Substitutions in a minibinder against a Streptomyces helix-turn-helix regulator

A phenylalanine on a loop between helices is the most distinctive residue of this site on the target, a helix-turn-helix transcriptional regulator from Streptomyces. All structures and binding effects described here were computed, and none was measured.

Target sequence: MIRSGGRGALSAPQAYALGHRLREVREEQGLTRGQAADAAALFPTWISQIEGGEIHDLETVRAYARALGARVTGPRVMGARTARVRRP

Starting binder, 65 residues: MLAEEYAQARGRTSGLSEATVRRIFRRVLRRVDREGQGLSNEELLARFRREFDRAMRRAQRARNQ

This is the structural model for those sequences.
Amino acid sequence: MIRSGGRGALSAPQAYALGHRLREVREEQGLTRGQAADAAALFPTWISQIEGGEIHDLETVRAYARALGARVTGPRVMGARTARVRRP
Amino acid sequence: MLAEEYAQARGRTSGLSEATVRRIFRRVLRRVDREGQGLSNEELLARFRREFDRAMRRAQRARNQ
Repeated sequence: MIRSGGRGALSAPQAYALGHRLREVREEQGLTRGQAADAAALFPTWISQIEGGEIHDLETVRAYARALGARVTGPRVMGARTARVRRP
Repeated sequence: MLAEEYAQARGRTSGLSEATVRRIFRRVLRRVDREGQGLSNEELLARFRREFDRAMRRAQRARNQ
């Protein structure tokens, strides 16, 4: 039974398309999967799974997308933890 | 609930600095990811919660010395 409340599941085609797009965004930013995992505060294995379309949980995929979007928002002062501001 | 959300909630009542909690979070997250190959994503989260709690308790004990 699927519980509602803003959560959803991606179809396999949707997960594949979104994962591929997210991989392109990460690569355009010059980040490794490990760096992206640090920025998103997600398991590195989950980054690989999201980009391969293996994760269909919308909440998880959104968390990754948000982290990559925050990195393209513009400069903010940050510690030496990552190359970019973690969020806007 | 994501691992980060769990860690933030646990850290708010820990008495440890935000920097310390973040450092523990990243160390445990990477270790659980590395050692948990083959586990389901639910099992990874459950292991993360247990290992994170254990590491937090150790840090709290060390502070009290």

In the starting model, the binder's second and third helices gathered around that residue, target Phe43. Beside it lay the target's Ala41 and Leu42, followed by a helix carrying Pro44, Thr45 and Trp46. Each variant was made from, and compared with, the best design up to that point, called the parent sequence.

1. The substitution p.Leu29Ile changed a residue in the binder's second helix that packed against target Leu42 and Phe43. I'd call it a clear loser for predicted binding, by a large margin. No reliable bound arrangement emerged. Isoleucine matches leucine in size but branches closer to the backbone, which probably spoiled the fit against the loop.

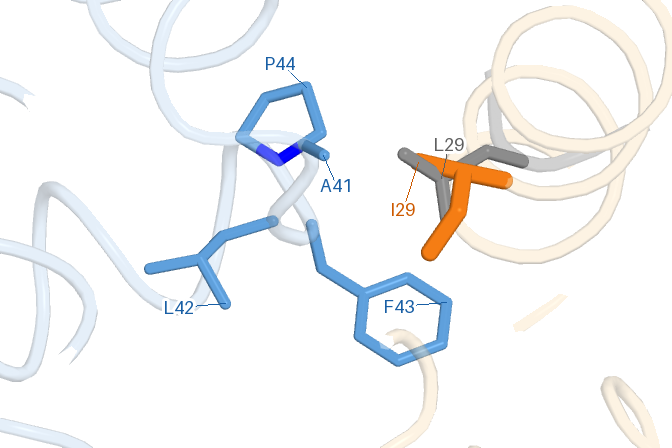
Binder p.Leu29Ile beside target Ala41, Leu42, Phe43 and Pro44, with the old side chain gray, the new one orange and target residues blue. In every panel, a dashed line is a polar contact in that particular model; some don't hold up in repeat predictions, and the text doesn't count them.

2. In the binder's third helix, p.Leu44Met replaced a leucine resting on target Phe43. The variant was annotated as affinity-enhancing in the prediction. Methionine kept that contact, although binder Asn41 lost its hydrogen bond to target Gln49. A flexible, unbranched side chain may have settled better against the ring. The substitution joined the parent sequence.

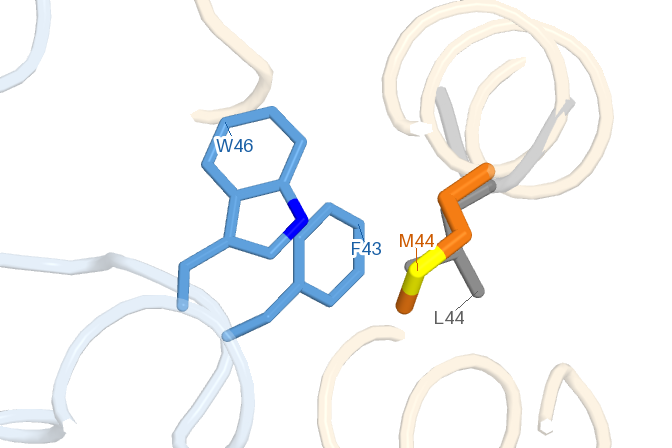
Binder p.Leu44Met with target Phe43 and Trp46.

3. Binder Asp33, in the second helix, packed against target Phe43, Pro44 and Thr45 and hydrogen-bonded to both the backbone and side chain of Thr45. Following p.Asp33Glu, the binder was predicted to bind far more weakly. Its position on the target became uncertain. Glutamate preserves the charge, but its extra carbon probably carried the carboxylate beyond its partners.

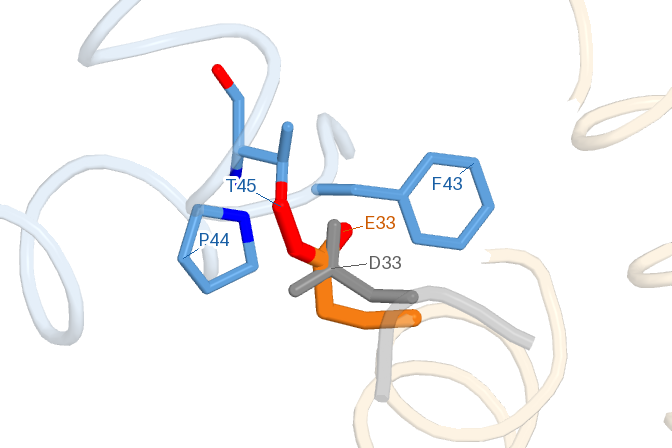
Binder p.Asp33Glu with target Phe43, Pro44 and Thr45.

4. The substitution p.Asp33Asn turned the same partner of target Thr45 into a neutral amide. With it swapped in, the design ended up a much weaker binder in the model. Again there was no dependable complex. Asparagine has aspartate's length but trades an accepting oxygen for a donor group, suggesting that this spot at the start of a target helix needed the carboxylate as well as the reach.

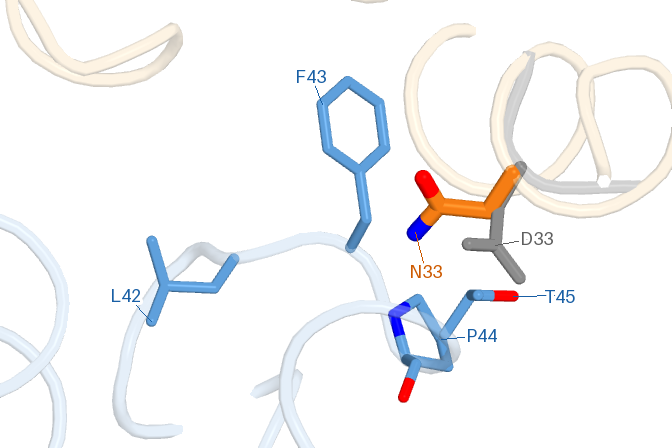
Binder p.Asp33Asn, laid onto the parent's pose, with target Leu42, Phe43, Pro44 and Thr45.

5. Near the binder's amino terminus, p.Leu2Phe altered a loop residue that only grazed target Leu42, Trp46, Thr60 and Ala63. I'd call this a heavy loss for computed binding. The new ring did pack against target Thr60 and Ala63, so the contacts did not explain the drop. Firmer local packing was no guarantee of a better design.

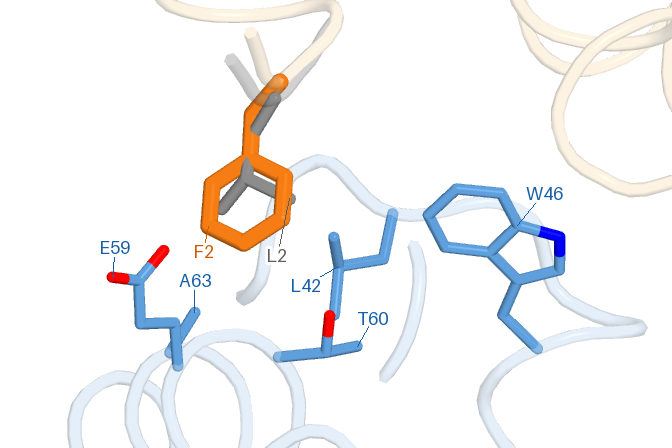
Binder p.Leu2Phe with target Leu42, Trp46, Glu59, Thr60 and Ala63.

6. With p.Leu29Tyr, an aromatic side chain replaced the binder leucine lying against target Leu42 and Phe43. The variant was annotated as sharply lowering predicted affinity. The model could not place the binder with any certainty. A rigid ring tipped with a hydroxyl was probably too bulky for the space that leucine filled.

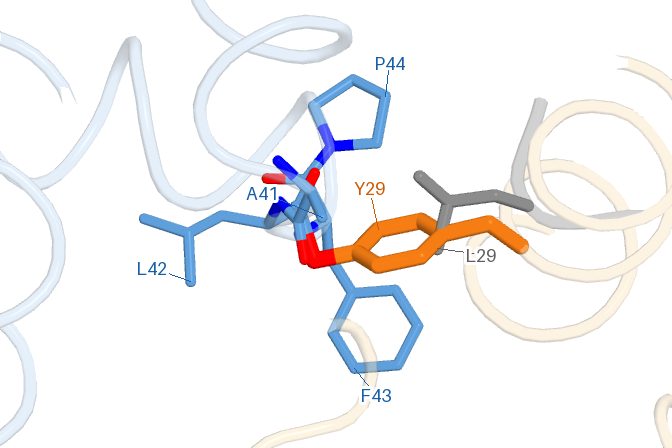
Binder p.Leu29Tyr with target Ala41, Leu42, Phe43 and Pro44.

7. The substitution p.Met44Ser shortened the binder side chain adopted in variant 2, which leaned on target Phe43. Following this change, binding was computed to be far weaker. No convincing bound structure was found. Small, polar serine would be expected to leave a gap beside the ring where methionine had supplied nonpolar surface.

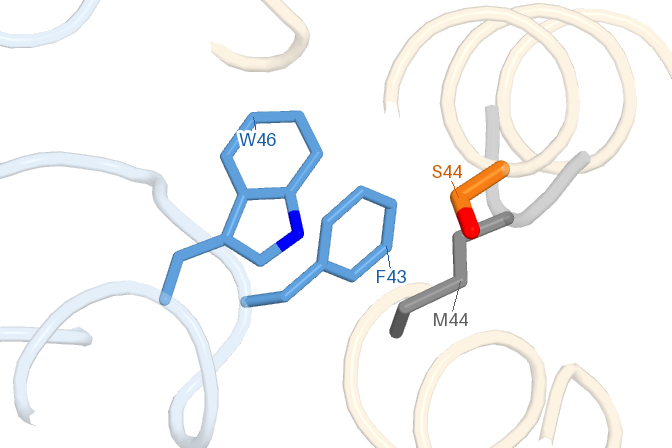
Binder p.Met44Ser with target Phe43 and Trp46.

8. At the same position, p.Met44Trp exchanged the methionine touching target Phe43 for the largest side chain. The design ended up a much weaker predicted binder. Its docking was unresolved. The inflexible indole probably crowded the ring or the neighbouring binder residues, so hydrophobicity alone did not seem sufficient.

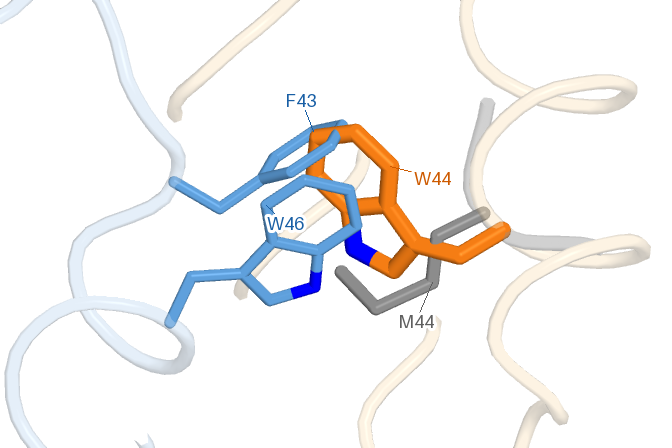
Binder p.Met44Trp, laid onto the parent's pose, with target Phe43 and Trp46.

9. The substitution p.Leu2Ile rearranged the branching of the binder residue that brushed target Leu42, Trp46, Thr60 and Ala63. I'd count it a large setback for modelled binding. Isoleucine retained only a faint touch on target Ala63. Leucine's shape may have suited this patch better, although such light contacts hardly accounted for so large an effect.

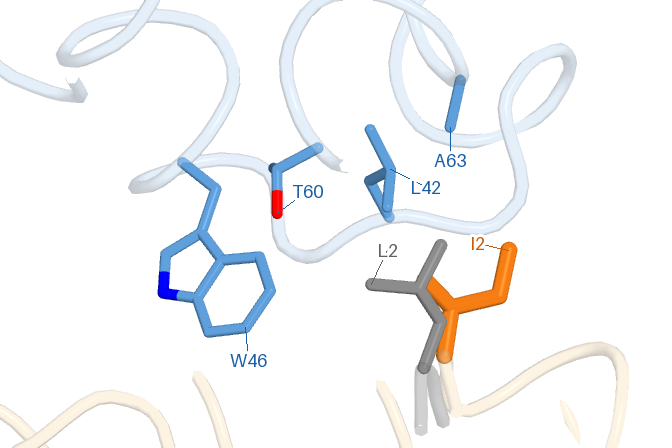
Binder p.Leu2Ile with target Leu42, Trp46, Thr60 and Ala63.

10. In the binder's second helix, p.Arg30Lys replaced an arginine that formed a salt bridge with target Asp38. The variant was annotated as roughly preserving predicted affinity. Lysine made only marginal contact with the aspartate. The close ion pair was therefore perhaps dispensable, at least with a positive charge still nearby. The parent sequence kept arginine.

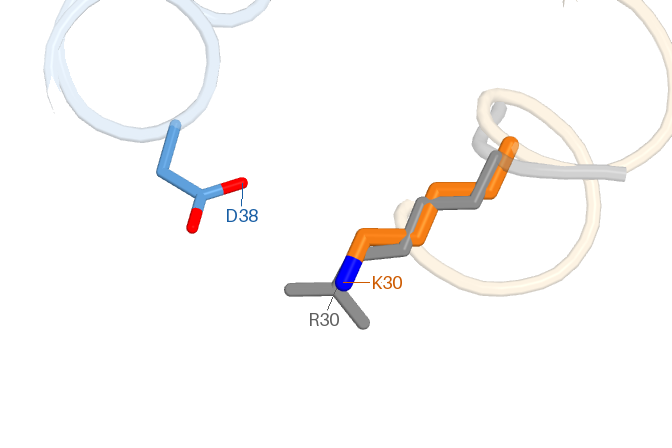
Binder p.Arg30Lys with target Asp38.

11. Binder Phe48, in the third helix, made only light contact with target Phe43 in this parent. Following p.Leu substitution at this position, written p.Phe48Leu, the binder was expected to bind far more weakly. Leucine actually packed against the target ring, so direct contact did not explain the result. The larger phenylalanine may have supported the binder's own core and held the surrounding side chains in place.

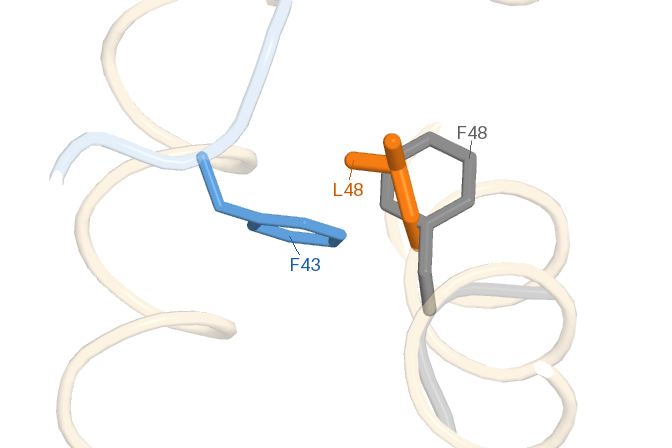
Binder p.Phe48Leu with target Phe43.

12. The substitution p.Val32Thr put a hydroxyl in place of a methyl on a second-helix residue that packed against target Phe43. With it, the design became a much weaker binder in the calculation. Threonine still met the ring, but other contacts shifted. Binder Leu2 gained packing on target Ala41 and Phe43, and binder Arg26 on target Asp38. Meanwhile, binder Glu4 left target Ala41, and binder Asn41 lost its hydrogen bond to target Trp46. A polar group in this oily cluster probably unsettled the interface.

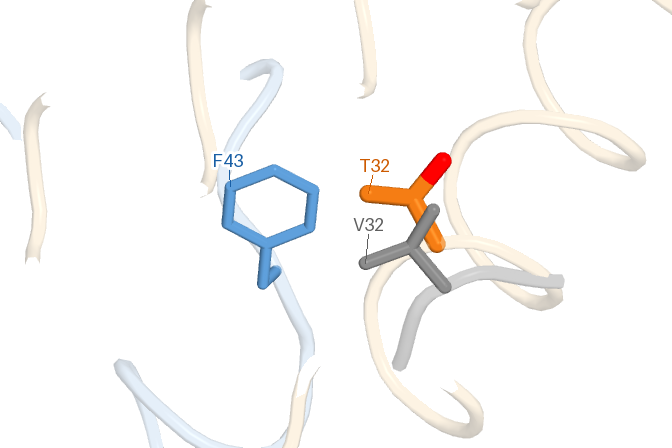
Binder p.Val32Thr with target Phe43.

13. With p.Leu2Val, a shorter side chain replaced the binder leucine that skimmed target Leu42, Trp46, Thr60 and Ala63. I'd call it a decided loser for predicted binding, far behind the parent sequence. Valine made no lasting contact with the target, plausibly because it could not reach the patch.

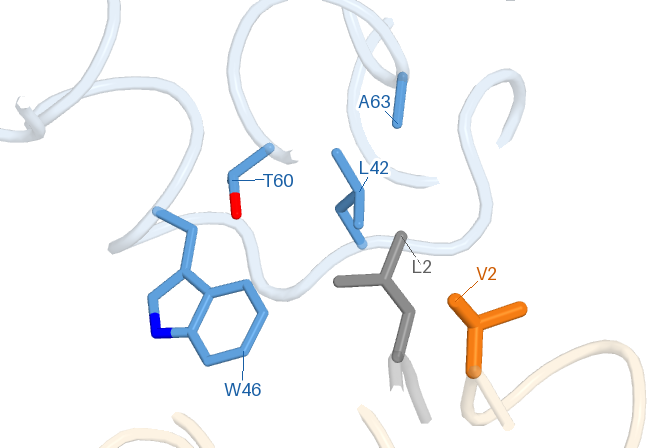
Binder p.Leu2Val with target Leu42, Trp46, Thr60 and Ala63.

14. The substitution p.Leu2His offered a polar ring to the same lightly touched target patch. The variant was annotated as strongly affinity-lowering in the model. Histidine also failed to stay in contact. Larger, smaller, isomeric and polar replacements had all fared badly, suggesting a specific preference for leucine whose cause remained unclear.

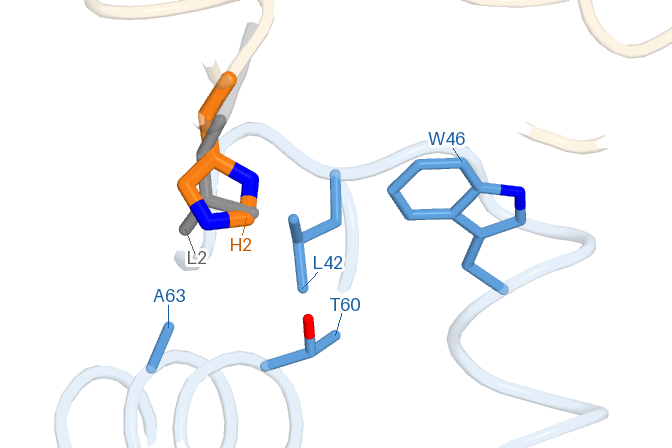
Binder p.Leu2His with target Leu42, Trp46, Thr60 and Ala63.

15. The substitution p.Leu29Lys placed a charge where the binder's leucine met target Leu42 and Phe43. Afterwards, the design was predicted to bind much more weakly. No trustworthy complex was obtained. Burying an ammonium group against nonpolar side chains is costly, and with the isoleucine and tyrosine results this implied that both shape and hydrophobicity mattered here.

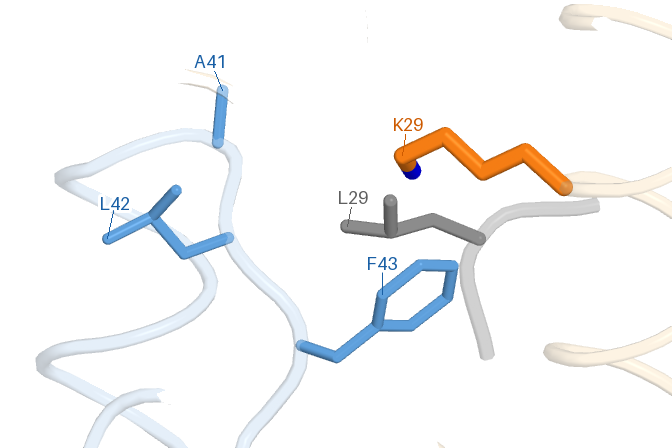
Binder p.Leu29Lys with target Ala41, Leu42 and Phe43.

16. Earlier in the binder's second helix, p.Phe25Leu replaced a ring that packed against target Ala41. With leucine swapped in, the design ended up a stronger predicted binder. Leucine itself scarcely reached the alanine, but binder Leu29, a helical turn away, now packed on it. Removing bulk may have let the helix sit more snugly along the target loop. The substitution was carried forward alongside p.Leu44Met.

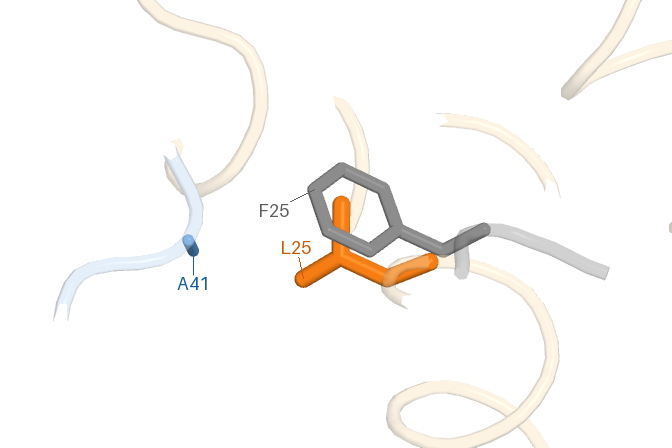
Binder p.Phe25Leu with target Ala41.

17. In the new parent sequence, p.Met44Trp again replaced the binder methionine that contacted target Phe43. I'd call it a major loss for computed binding. As before, the binder found no well-defined placement. The smaller residue at binder position 25 had apparently made no room for an indole here.

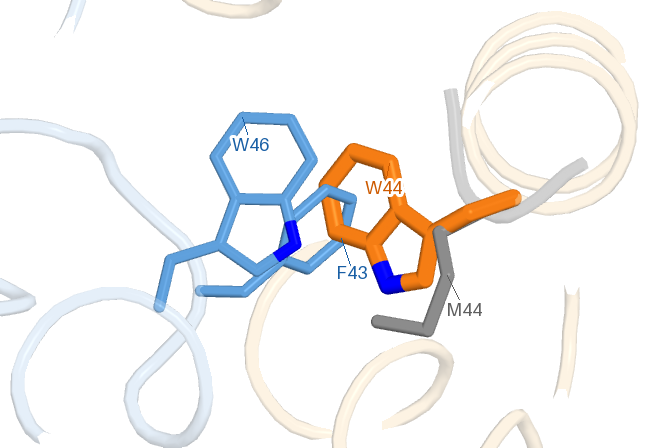
Binder p.Met44Trp, laid onto the updated parent's pose, with target Phe43 and Trp46.

18. The substitution p.Asp33Trp replaced the binder aspartate that hydrogen-bonded to target Thr45 and lay against target Phe43 and Pro44. The variant was annotated as greatly reducing expected affinity. The bound structure was left in doubt. Tryptophan could not reproduce the carboxylate's hydrogen bonds, and its bulk probably obstructed the approach to the target's backbone.

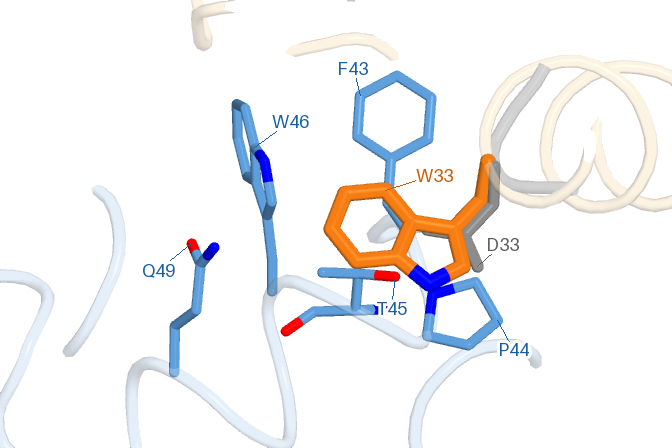
Binder p.Asp33Trp, laid onto the parent's pose, with target Phe43, Pro44, Thr45, Trp46 and Gln49.

19. With p.Phe48Ile, a branched aliphatic residue replaced the binder ring, which in this parent packed against target Phe43. Following the change, modelled binding was far weaker. The prediction did not settle on a credible complex. Since leucine had also done poorly, the position probably needed phenylalanine's volume or flat aromatic face.

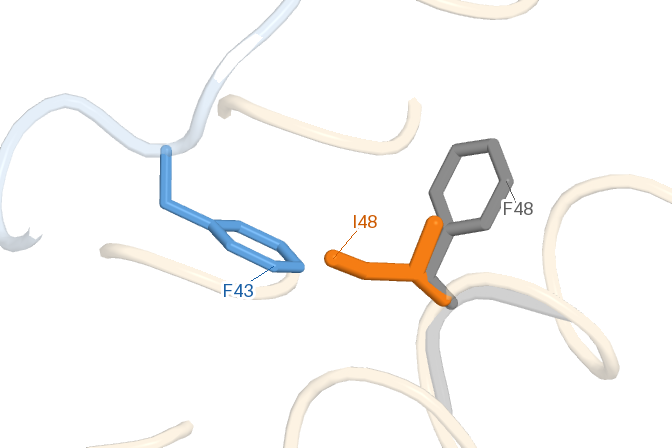
Binder p.Phe48Ile, laid onto the parent's pose, with target Phe43.

The best design overall was p.Phe25Leu/p.Leu44Met. It was predicted to bind far better than the starting design, with a confidently modelled interface.

Final binder: MLAEEYAQARGRTSGLSEATVRRILRRVLRRVDREGQGLSNEEMLARFRREFDRAMRRAQRARNQ

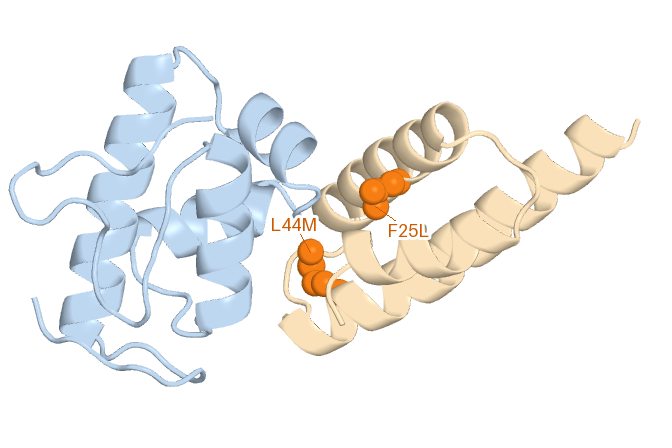
The whole final complex, with the target pale blue, the binder pale orange and the side chains that differ from the start shown as orange spheres.

Above all, the predictions favored a closely fitted nonpolar pocket for target Phe43, formed by binder Leu29, Val32, Met44, Leu45 and Phe48. Position 29 preferred leucine, position 32 valine over threonine, position 44 methionine over leucine, and position 48 its aromatic ring. Next to the pocket, they favored aspartate at binder position 33, whose short carboxylate side chain hydrogen-bonded to target Thr45. Near target Ala41, leucine served better than phenylalanine at binder position 25, and leucine was also the best residue tried at position 2, which finally rested on target Glu59.

Around the rim, binder position 30 tolerated either arginine or lysine opposite target Asp38. Binder Asn41 and Leu45 engaged target Trp46, and binder Arg22 hydrogen-bonded to the backbone of target Asp38 and Ala39, but substitutions at these positions were not tested. The changes to avoid, according to the predictions, were polar or charged groups in the pocket, oversized rings at positions 29 and 44, smaller aliphatic residues at position 48, and even close mimics of Asp33.